A site on the hemoglobin-like protein posed a problem of mixed chemistry. Its helices and loops presented aromatic and aliphatic side chains alongside arginines, glutamines and exposed peptide groups, so a nanobody had to cover nonpolar surface without stranding polar atoms away from water. All structures described here were modeled, and the binding outcomes were predicted from those models rather than measured.

Target sequence: MSGGAHEDVPLGPDNTPYDSMGGEARVRLLADTFYEVMDRNPEFQGIRALHPDDLGTSRDKFFQFLSGWLGGPQLYIQQHGHPRLRMRHAPFPIGESERDQWLGCMAEAMDEMSISGQLRTFLDARFAQVADFMRNRG

Starting nanobody: EVQLVESGGGVVQPGRSLRLSCAASGFTISDYYMHWVRQAPGKGLEWIGNINIWDQTVYNPSLKSLVTISRDDSTNTLYLQMNSLRAEDTAIYYCARDDFGLGDLDYWGKGTLVTVSS

In silico complex, binder last:
Amino acid sequence: MSGGAHEDVPLGPDNTPYDSMGGEARVRLLADTFYEVMDRNPEFQGIRALHPDDLGTSRDKFFQFLSGWLGGPQLYIQQHGHPRLRMRHAPFPIGESERDQWLGCMAEAMDEMSISGQLRTFLDARFAQVADFMRNRG
Amino acid sequence: EVQLVESGGGVVQPGRSLRLSCAASGFTISDYYMHWVRQAPGKGLEWIGNINIWDQTVYNPSLKSLVTISRDDSTNTLYLQMNSLRAEDTAIYYCARDDFGLGDLDYWGKGTLVTVSS
Repeated sequence: MSGGAHEDVPLGPDNTPYDSMGGEARVRLLADTFYEVMDRNPEFQGIRALHPDDLGTSRDKFFQFLSGWLGGPQLYIQQHGHPRLRMRHAPFPIGESERDQWLGCMAEAMDEMSISGQLRTFLDARFAQVADFMRNRG
Repeated sequence: EVQLVESGGGVVQPGRSLRLSCAASGFTISDYYMHWVRQAPGKGLEWIGNINIWDQTVYNPSLKSLVTISRDDSTNTLYLQMNSLRAEDTAIYYCARDDFGLGDLDYWGKGTLVTVSS
């Protein structure tokens, strides 16, 4: 029984994506699953190569960012300050291939977690916008 | 056309409170992360806080007890309430729009000057 999943309530301040996904544990699982997919699936080796060999710090930072971004606790800002994600990615080549790989990796992670319904529709749209915004080659 | 216009600045005595306004046009402020940032004379930019699309606020820890960010959707206006003002709060105060909640501030107002002086 998922106490945080409100399938009948539209996403918004009363049912954030954080709440709808199931709170901290499920958001952490999404961050972890995303990097596990990236690490194991050769289709995503292009974006894997942009990361350090040890993904531990990347997973922690991504979870902390996702928590606040989805309407949960603002963990990234509390620990690392304002993210400035496009600026932080400026040294890395982020073109159409990297965008598509990132989105494919995230889609596979969401599939493995059975993320569906209005939450999946929202995340698909938001991640597509964000991934395209992060492109700096192109 | 996206515009942000700050107002409410001026000279104010230490210990007083001041509310700054940021009038937005060309977009609906509740659809975006909205931030307040300030720049004291001779210093870099200092992030004050934001209000997100989920109506949650977060503040720079060093300012958390002194400031409140709010939004009036009916007037499309962002506010910064500042209390117990001190000389070090003298700065140009900017509001800014963050299109995707990624911390990249895409559109800025021209700023409003607050001078805290006895």

Residues are numbered sequentially along each chain, not by an antibody convention. In the starting model, the binder's CDR2 loop lay against the target's N-terminal segment and the stretch from Trp69 to Ile77. CDR3 met the target from His82 to Met87 and along the helix bearing Phe133. Each mutation was made in the best design so far and judged against it.

## Variant 1: Trp54→Phe

The CDR2 mutation Trp54→Phe gave a variant predicted to bind worse than the starting design. The tryptophan had rested against the target's Gly12, Thr16, Pro17, Leu70, Gly71 and Phe122 and hydrogen-bonded to the backbone of Trp69. The variant could not be placed reliably, but phenylalanine's smaller ring and lack of an NH donor offered a plausible explanation. Trp54 was retained.

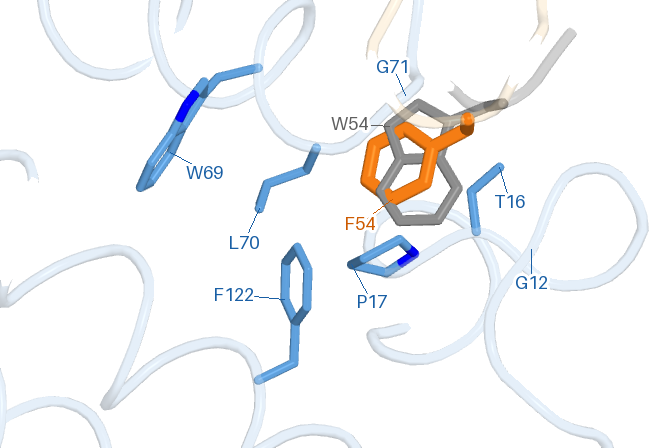
Trp54→Phe, with the old side chain in gray, the new one in orange, and target residues including Pro17, Trp69 and Phe122 in blue. Each close-up shows one of several predicted models, with close polar atoms joined by dashes; the text counts only contacts that most of the models share.

## Variant 2: Ile53→Asp

With Ile53→Asp, also in CDR2, the nanobody was predicted to bind worse, and the mutation was dropped. Isoleucine had only grazed the target's Arg126. A carboxylate might seem a natural partner for arginine, but no dependable model of the complex emerged, and so slight an original contact did not explain the loss.

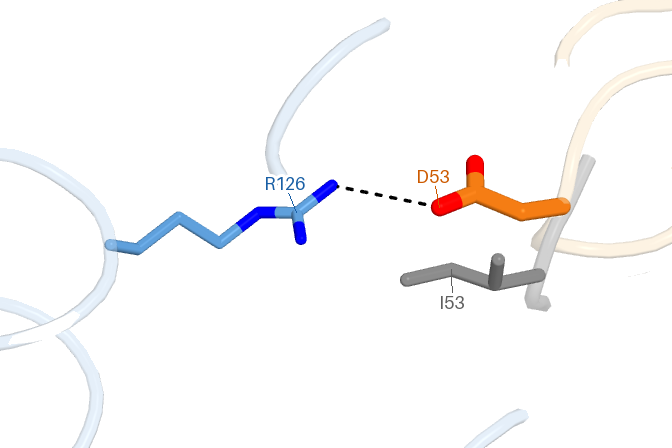
Ile53→Asp, shown with the target's Arg126.

## Variant 3: Gln56→Thr

Gln56→Thr left predicted binding about the same. In CDR2, glutamine had touched the target's Gly71 and hydrogen-bonded to its backbone, whereas threonine bonded to the target's Gln74 through both side chain and backbone. The binder's Tyr33 and Asn50 gained hydrogen bonds to target Gly68 and Gln74, respectively, while CDR3 lost bonds to His82, Leu85 and Arg126. Gains and losses may have canceled, and Gln56 stayed.

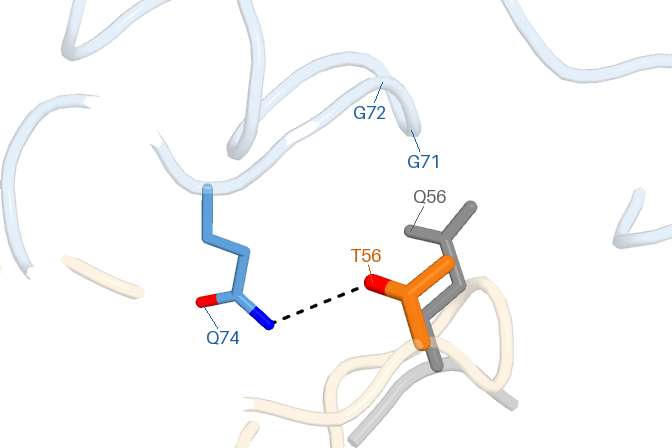
Gln56→Thr beside target residues Gly71, Gly72 and Gln74.

## Variant 4: Asn52→Asp

The Asn52→Asp variant was predicted to bind worse and was set aside. This CDR2 asparagine had made only glancing contact with the target's Gly68 and Gln74, and the variant's bound arrangement was uncertain. Because the two side chains are nearly identical in shape, the likelier cause was the added charge, which is costly to withdraw from water without a partner.

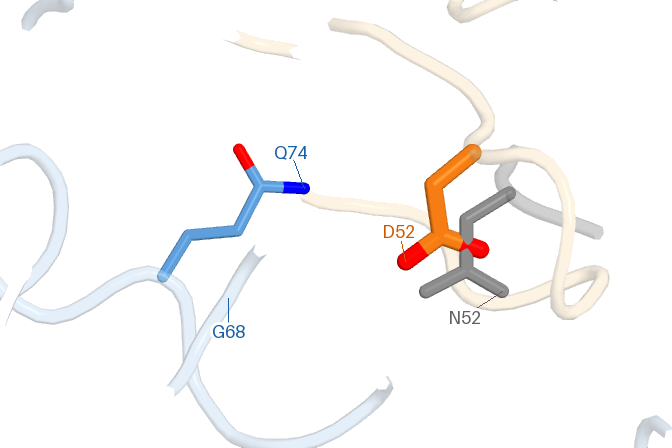
Asn52→Asp with the target's Gly68 and Gln74.

## Variant 5: Phe100→Tyr

In CDR3, Phe100→Tyr produced a design predicted to bind better, and it became the best design so far. Both rings lay against the target's Gln129 and Phe133. The residue's backbone kept its hydrogen bond to target Trp69, although the one to Arg126 was absent from this model. A hydroxyl may have suited these partly polar surroundings, but no new contact accounted for the gain.

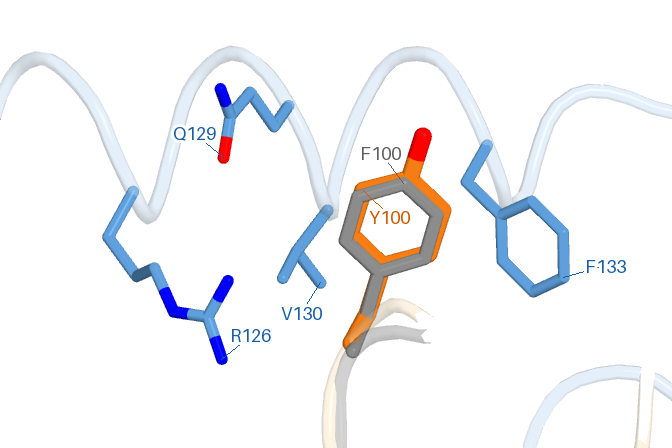
Phe100→Tyr alongside target residues Arg126, Gln129, Val130 and Phe133.

## Variant 6: Gln56→Leu

After Gln56→Leu, the nanobody was predicted to bind worse, so glutamine was kept. The variant yielded no trustworthy structure, but a leucine side chain could not have reproduced glutamine's hydrogen bond to the backbone of target Gly71. Since threonine had been tolerated, the position appeared to favor a side chain capable of hydrogen bonding.

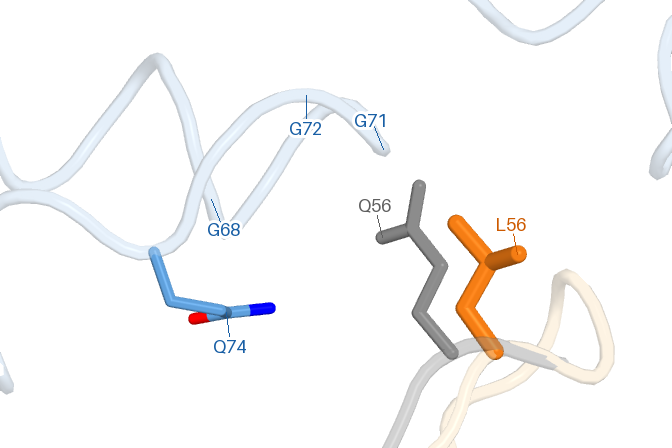
Gln56→Leu near the target's Gly68, Gly71, Gly72 and Gln74.

## Variant 7: Asp106→Gln

Asp106→Gln was predicted to make the nanobody bind better and was carried forward. Before and after the mutation, this CDR3 residue merely brushed the target's Phe133, so the contacts left the improvement unexplained. A neutral amide may have been easier to accommodate than a carboxylate beside a nonpolar ring.

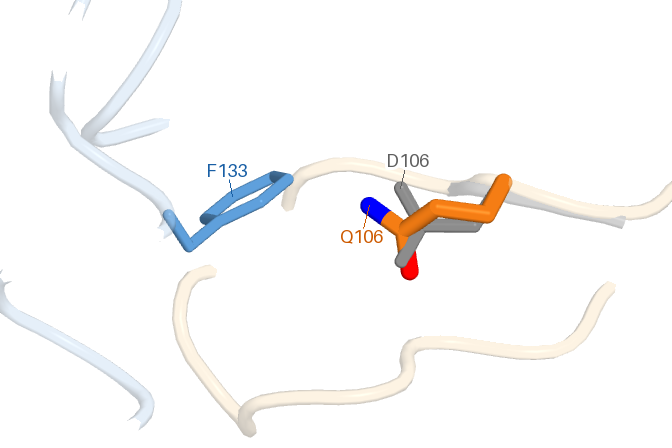
Asp106→Gln and the target's Phe133.

## Variant 8: Gly101→Glu

The variant carrying Gly101→Glu was predicted to bind far worse and was discarded. Glycine had sat within CDR3, lightly touching the target's Phe65, Trp69 and Arg126, and with glutamate no convincing binding geometry was found. A long, charged side chain may have crowded the aromatic surface, or the loop may have needed a backbone conformation that glycine adopts most easily.

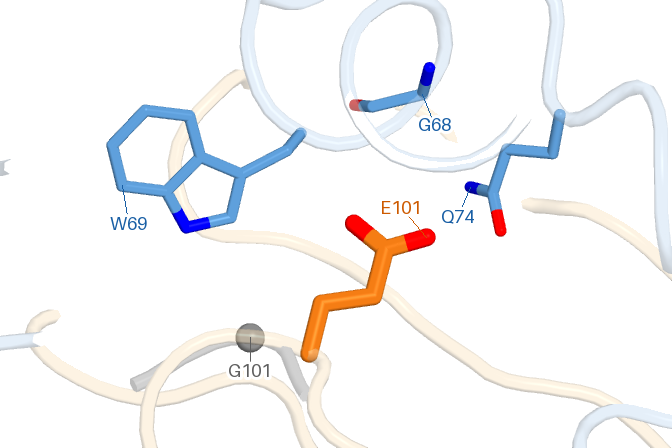
Gly101→Glu with target residues Gly68, Trp69 and Gln74.

## Variant 9: Ile53→Asn

Worse binding was predicted for Ile53→Asn, and isoleucine remained. It had made faint contact with the target's Pro13 and Arg126, of which asparagine preserved only that with Pro13. As neutral asparagine and charged aspartate had both fared poorly, charge alone was an unlikely cause. Isoleucine's branched, nonpolar bulk perhaps helped to shape CDR2 next to Trp54.

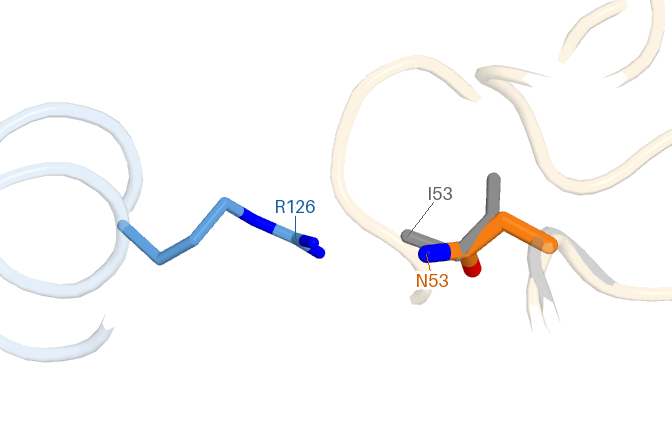
Ile53→Asn, shown with Arg126 of the target.

## Variant 10: Tyr59→Asn

With Tyr59→Asn in CDR2, the design was predicted to bind better, and the mutation was adopted. Neither residue made persistent contact with the target. Elsewhere, the binder's framework Pro61 settled against target Ile77, and the backbone of the binder's Asp99 gained a hydrogen bond to target Arg126. The benefit was therefore probably indirect, perhaps arising from a small change in how the nanobody sat.

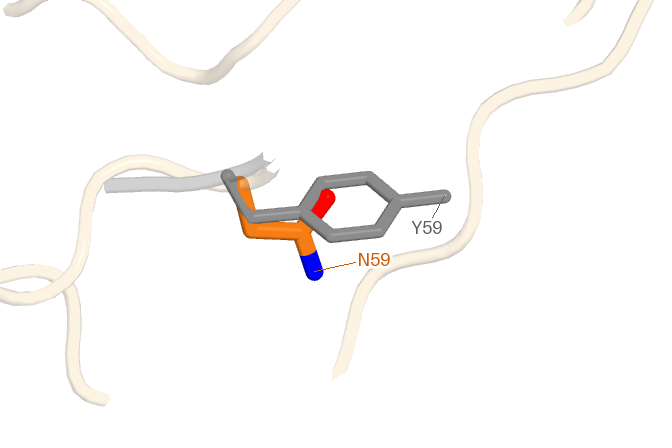
Tyr59→Asn, with no target residue near enough to be drawn.

## Variant 11: Tyr33→Trp

The CDR1 mutation Tyr33→Trp gave a variant predicted to bind better, which became the best design so far. Tyrosine had hydrogen-bonded to the backbone of target Trp69 in the starting model, but by this stage it only skimmed Gly68, Trp69 and Arg126. The larger indole packed against Trp69. This closer aromatic contact apparently outweighed the loss of backbone hydrogen bonds from the binder's Asp99 and Tyr100 to target Arg126.

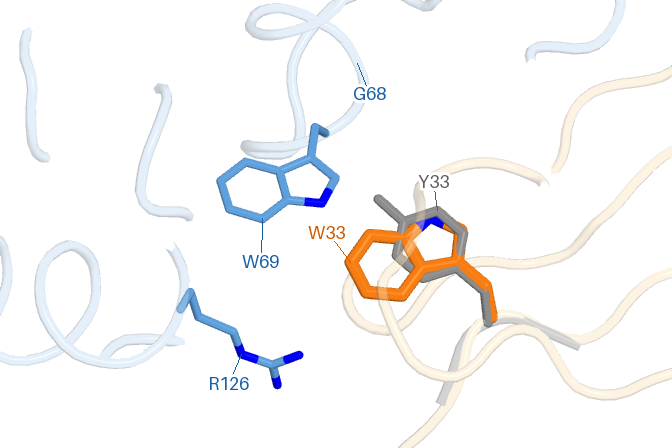
Tyr33→Trp among the target's Gly68, Trp69 and Arg126.

## Variant 12: Trp54→Leu

Following Trp54→Leu, the nanobody was predicted to bind far worse, and the mutation was rejected. Leucine still reached the target's Gly12, Thr16 and Pro17, but lost Leu70, Gly71 and Phe122 as well as the hydrogen bond to the Trp69 backbone. It seemed too small to bridge the separate segments that the indole had spanned.

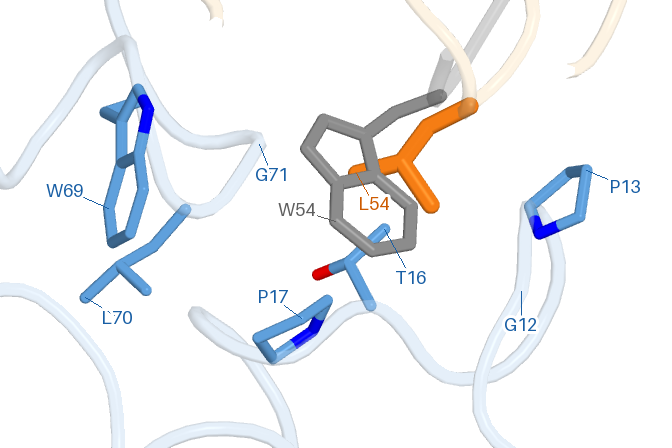
Trp54→Leu with target residues including Gly12, Thr16, Pro17 and Leu70.

## Variant 13: Leu102→Phe

The Leu102→Phe variant was predicted to bind far worse and was not kept. This CDR3 leucine had nestled among the target's Phe65, Leu85, Val130, Phe133 and Met134, forming a backbone-to-backbone hydrogen bond with Leu85. Phenylalanine reached target Trp69 but gave up Leu85 and Met134. The binder's Trp47 and Gly103 also lost hydrogen bonds to target His82, and its Asp104 lost contact with Arg84. The rigid ring probably fitted the hydrophobic pocket poorly and displaced its neighbors.

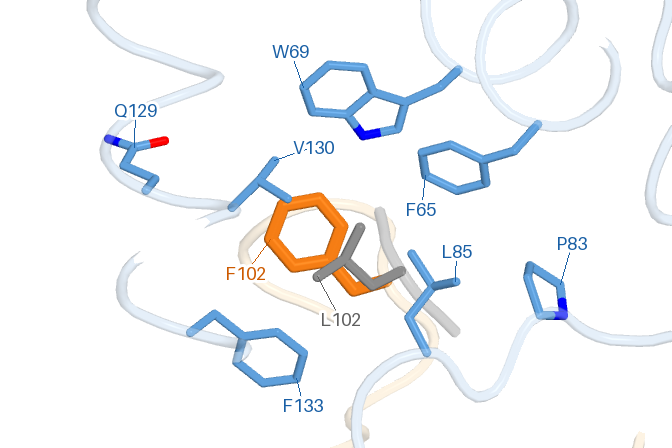
Leu102→Phe amid target residues including Phe65, Trp69, Leu85 and Phe133.

## Variant 14: Trp54→Met

Trp54→Met also gave a design predicted to bind far worse, leaving tryptophan in place. Methionine held on to the target's Thr16, Pro17 and Leu70, but not Gly12, Gly71, Phe122 or the bond to Trp69. The binder's Tyr100 regained its backbone bond to target Arg126, while its Leu102 parted from Met134. A flexible chain was apparently a poor substitute for a broad, flat ring.

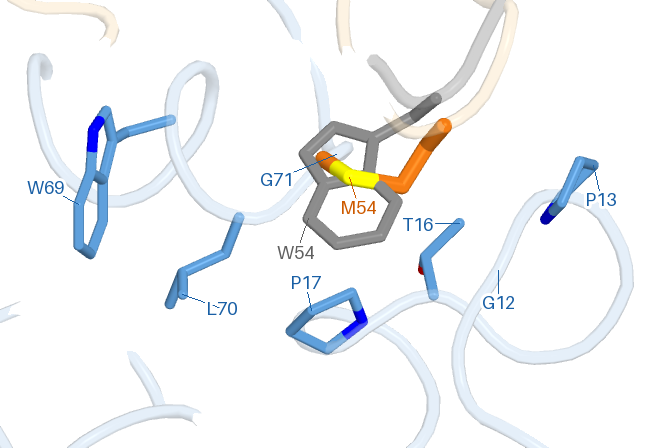
Trp54→Met beside target residues including Thr16, Pro17, Trp69 and Leu70.

## Variant 15: Trp54→Val

For Trp54→Val, predicted binding was far worse, and the mutation was abandoned. The modeled complex was too uncertain for contacts to be assigned. Valine, the smallest replacement tried here, presumably lacked both the reach across the target and the side-chain hydrogen bond that tryptophan supplied.

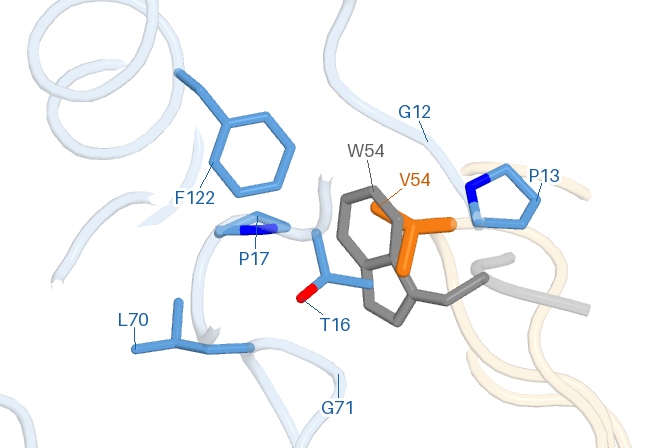
Trp54→Val with target residues including Pro17, Leu70, Gly71 and Phe122.

## Variant 16: Asp104→Gln

With Asp104→Gln in CDR3, the nanobody was predicted to bind far worse, so aspartate was retained. It had lain against the target's Arg84, Arg86 and Phe133 and hydrogen-bonded to the backbone of Leu85, Arg86 and Met87. Glutamine kept only the Phe133 contact. The binder's Leu102 also lost its packing and backbone bond with target Leu85, and its Trp47 lost the bond to His82. A compact carboxylate can accept hydrogen bonds from successive backbone NH groups, an arrangement that the longer, neutral amide probably could not sustain.

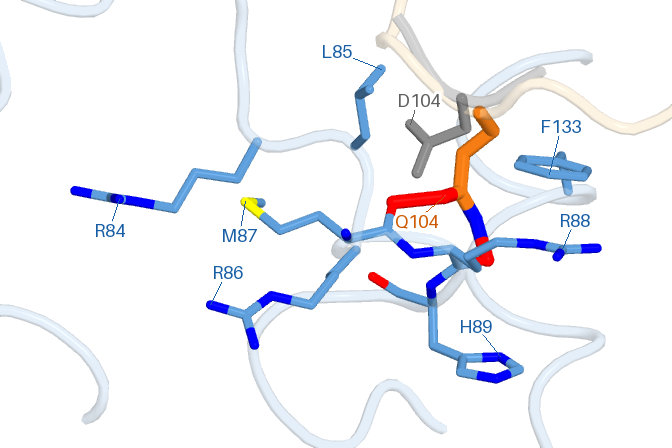
Asp104→Gln with the target's segment from Arg84 to His89 and its Phe133.

## The final design

The best design overall was variant 11, which carried Tyr33→Trp/Tyr59→Asn/Phe100→Tyr/Asp106→Gln and was predicted to bind far better than the starting nanobody. Its interface was modeled with confidence, and in that model the binder's Gln106 rested against target Phe133.

Final sequence: EVQLVESGGGVVQPGRSLRLSCAASGFTISDYWMHWVRQAPGKGLEWIGNINIWDQTVNNPSLKSLVTISRDDSTNTLYLQMNSLRAEDTAIYYCARDDYGLGDLQYWGKGTLVTVSS

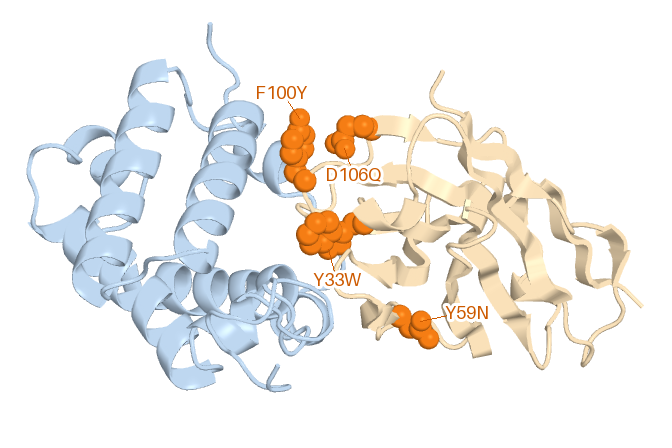
The whole final complex, with the target in pale blue, the binder in pale orange, and side chains that differ from the start as orange spheres.

## What the target favored

The predictions favored a binder anchored at positions 54, 102 and 104. Position 54 called for tryptophan, whose indole spanned the target from Pro17 to Leu70 and Phe122 while bonding to the Trp69 backbone. Position 102 favored leucine over phenylalanine in the pocket around target Phe65 and Val130, and position 104 favored aspartate over glutamine against the target backbone from Leu85 to Met87. The binder's Trp47 and Val58 added packing against target Ile77, though neither was varied.

Around these anchors, the models preferred tryptophan at binder position 33, tyrosine at 100, neutral glutamine at 106 and, away from direct contact, asparagine at 59. They also favored keeping glycine at 101, isoleucine at 53 and a hydrogen-bonding side chain at 56. The changes to avoid, by these predictions, were new carboxylates at 52, 53 or 101, smaller side chains at 54, and substitutions that preserved an anchor's general chemical character while altering its shape.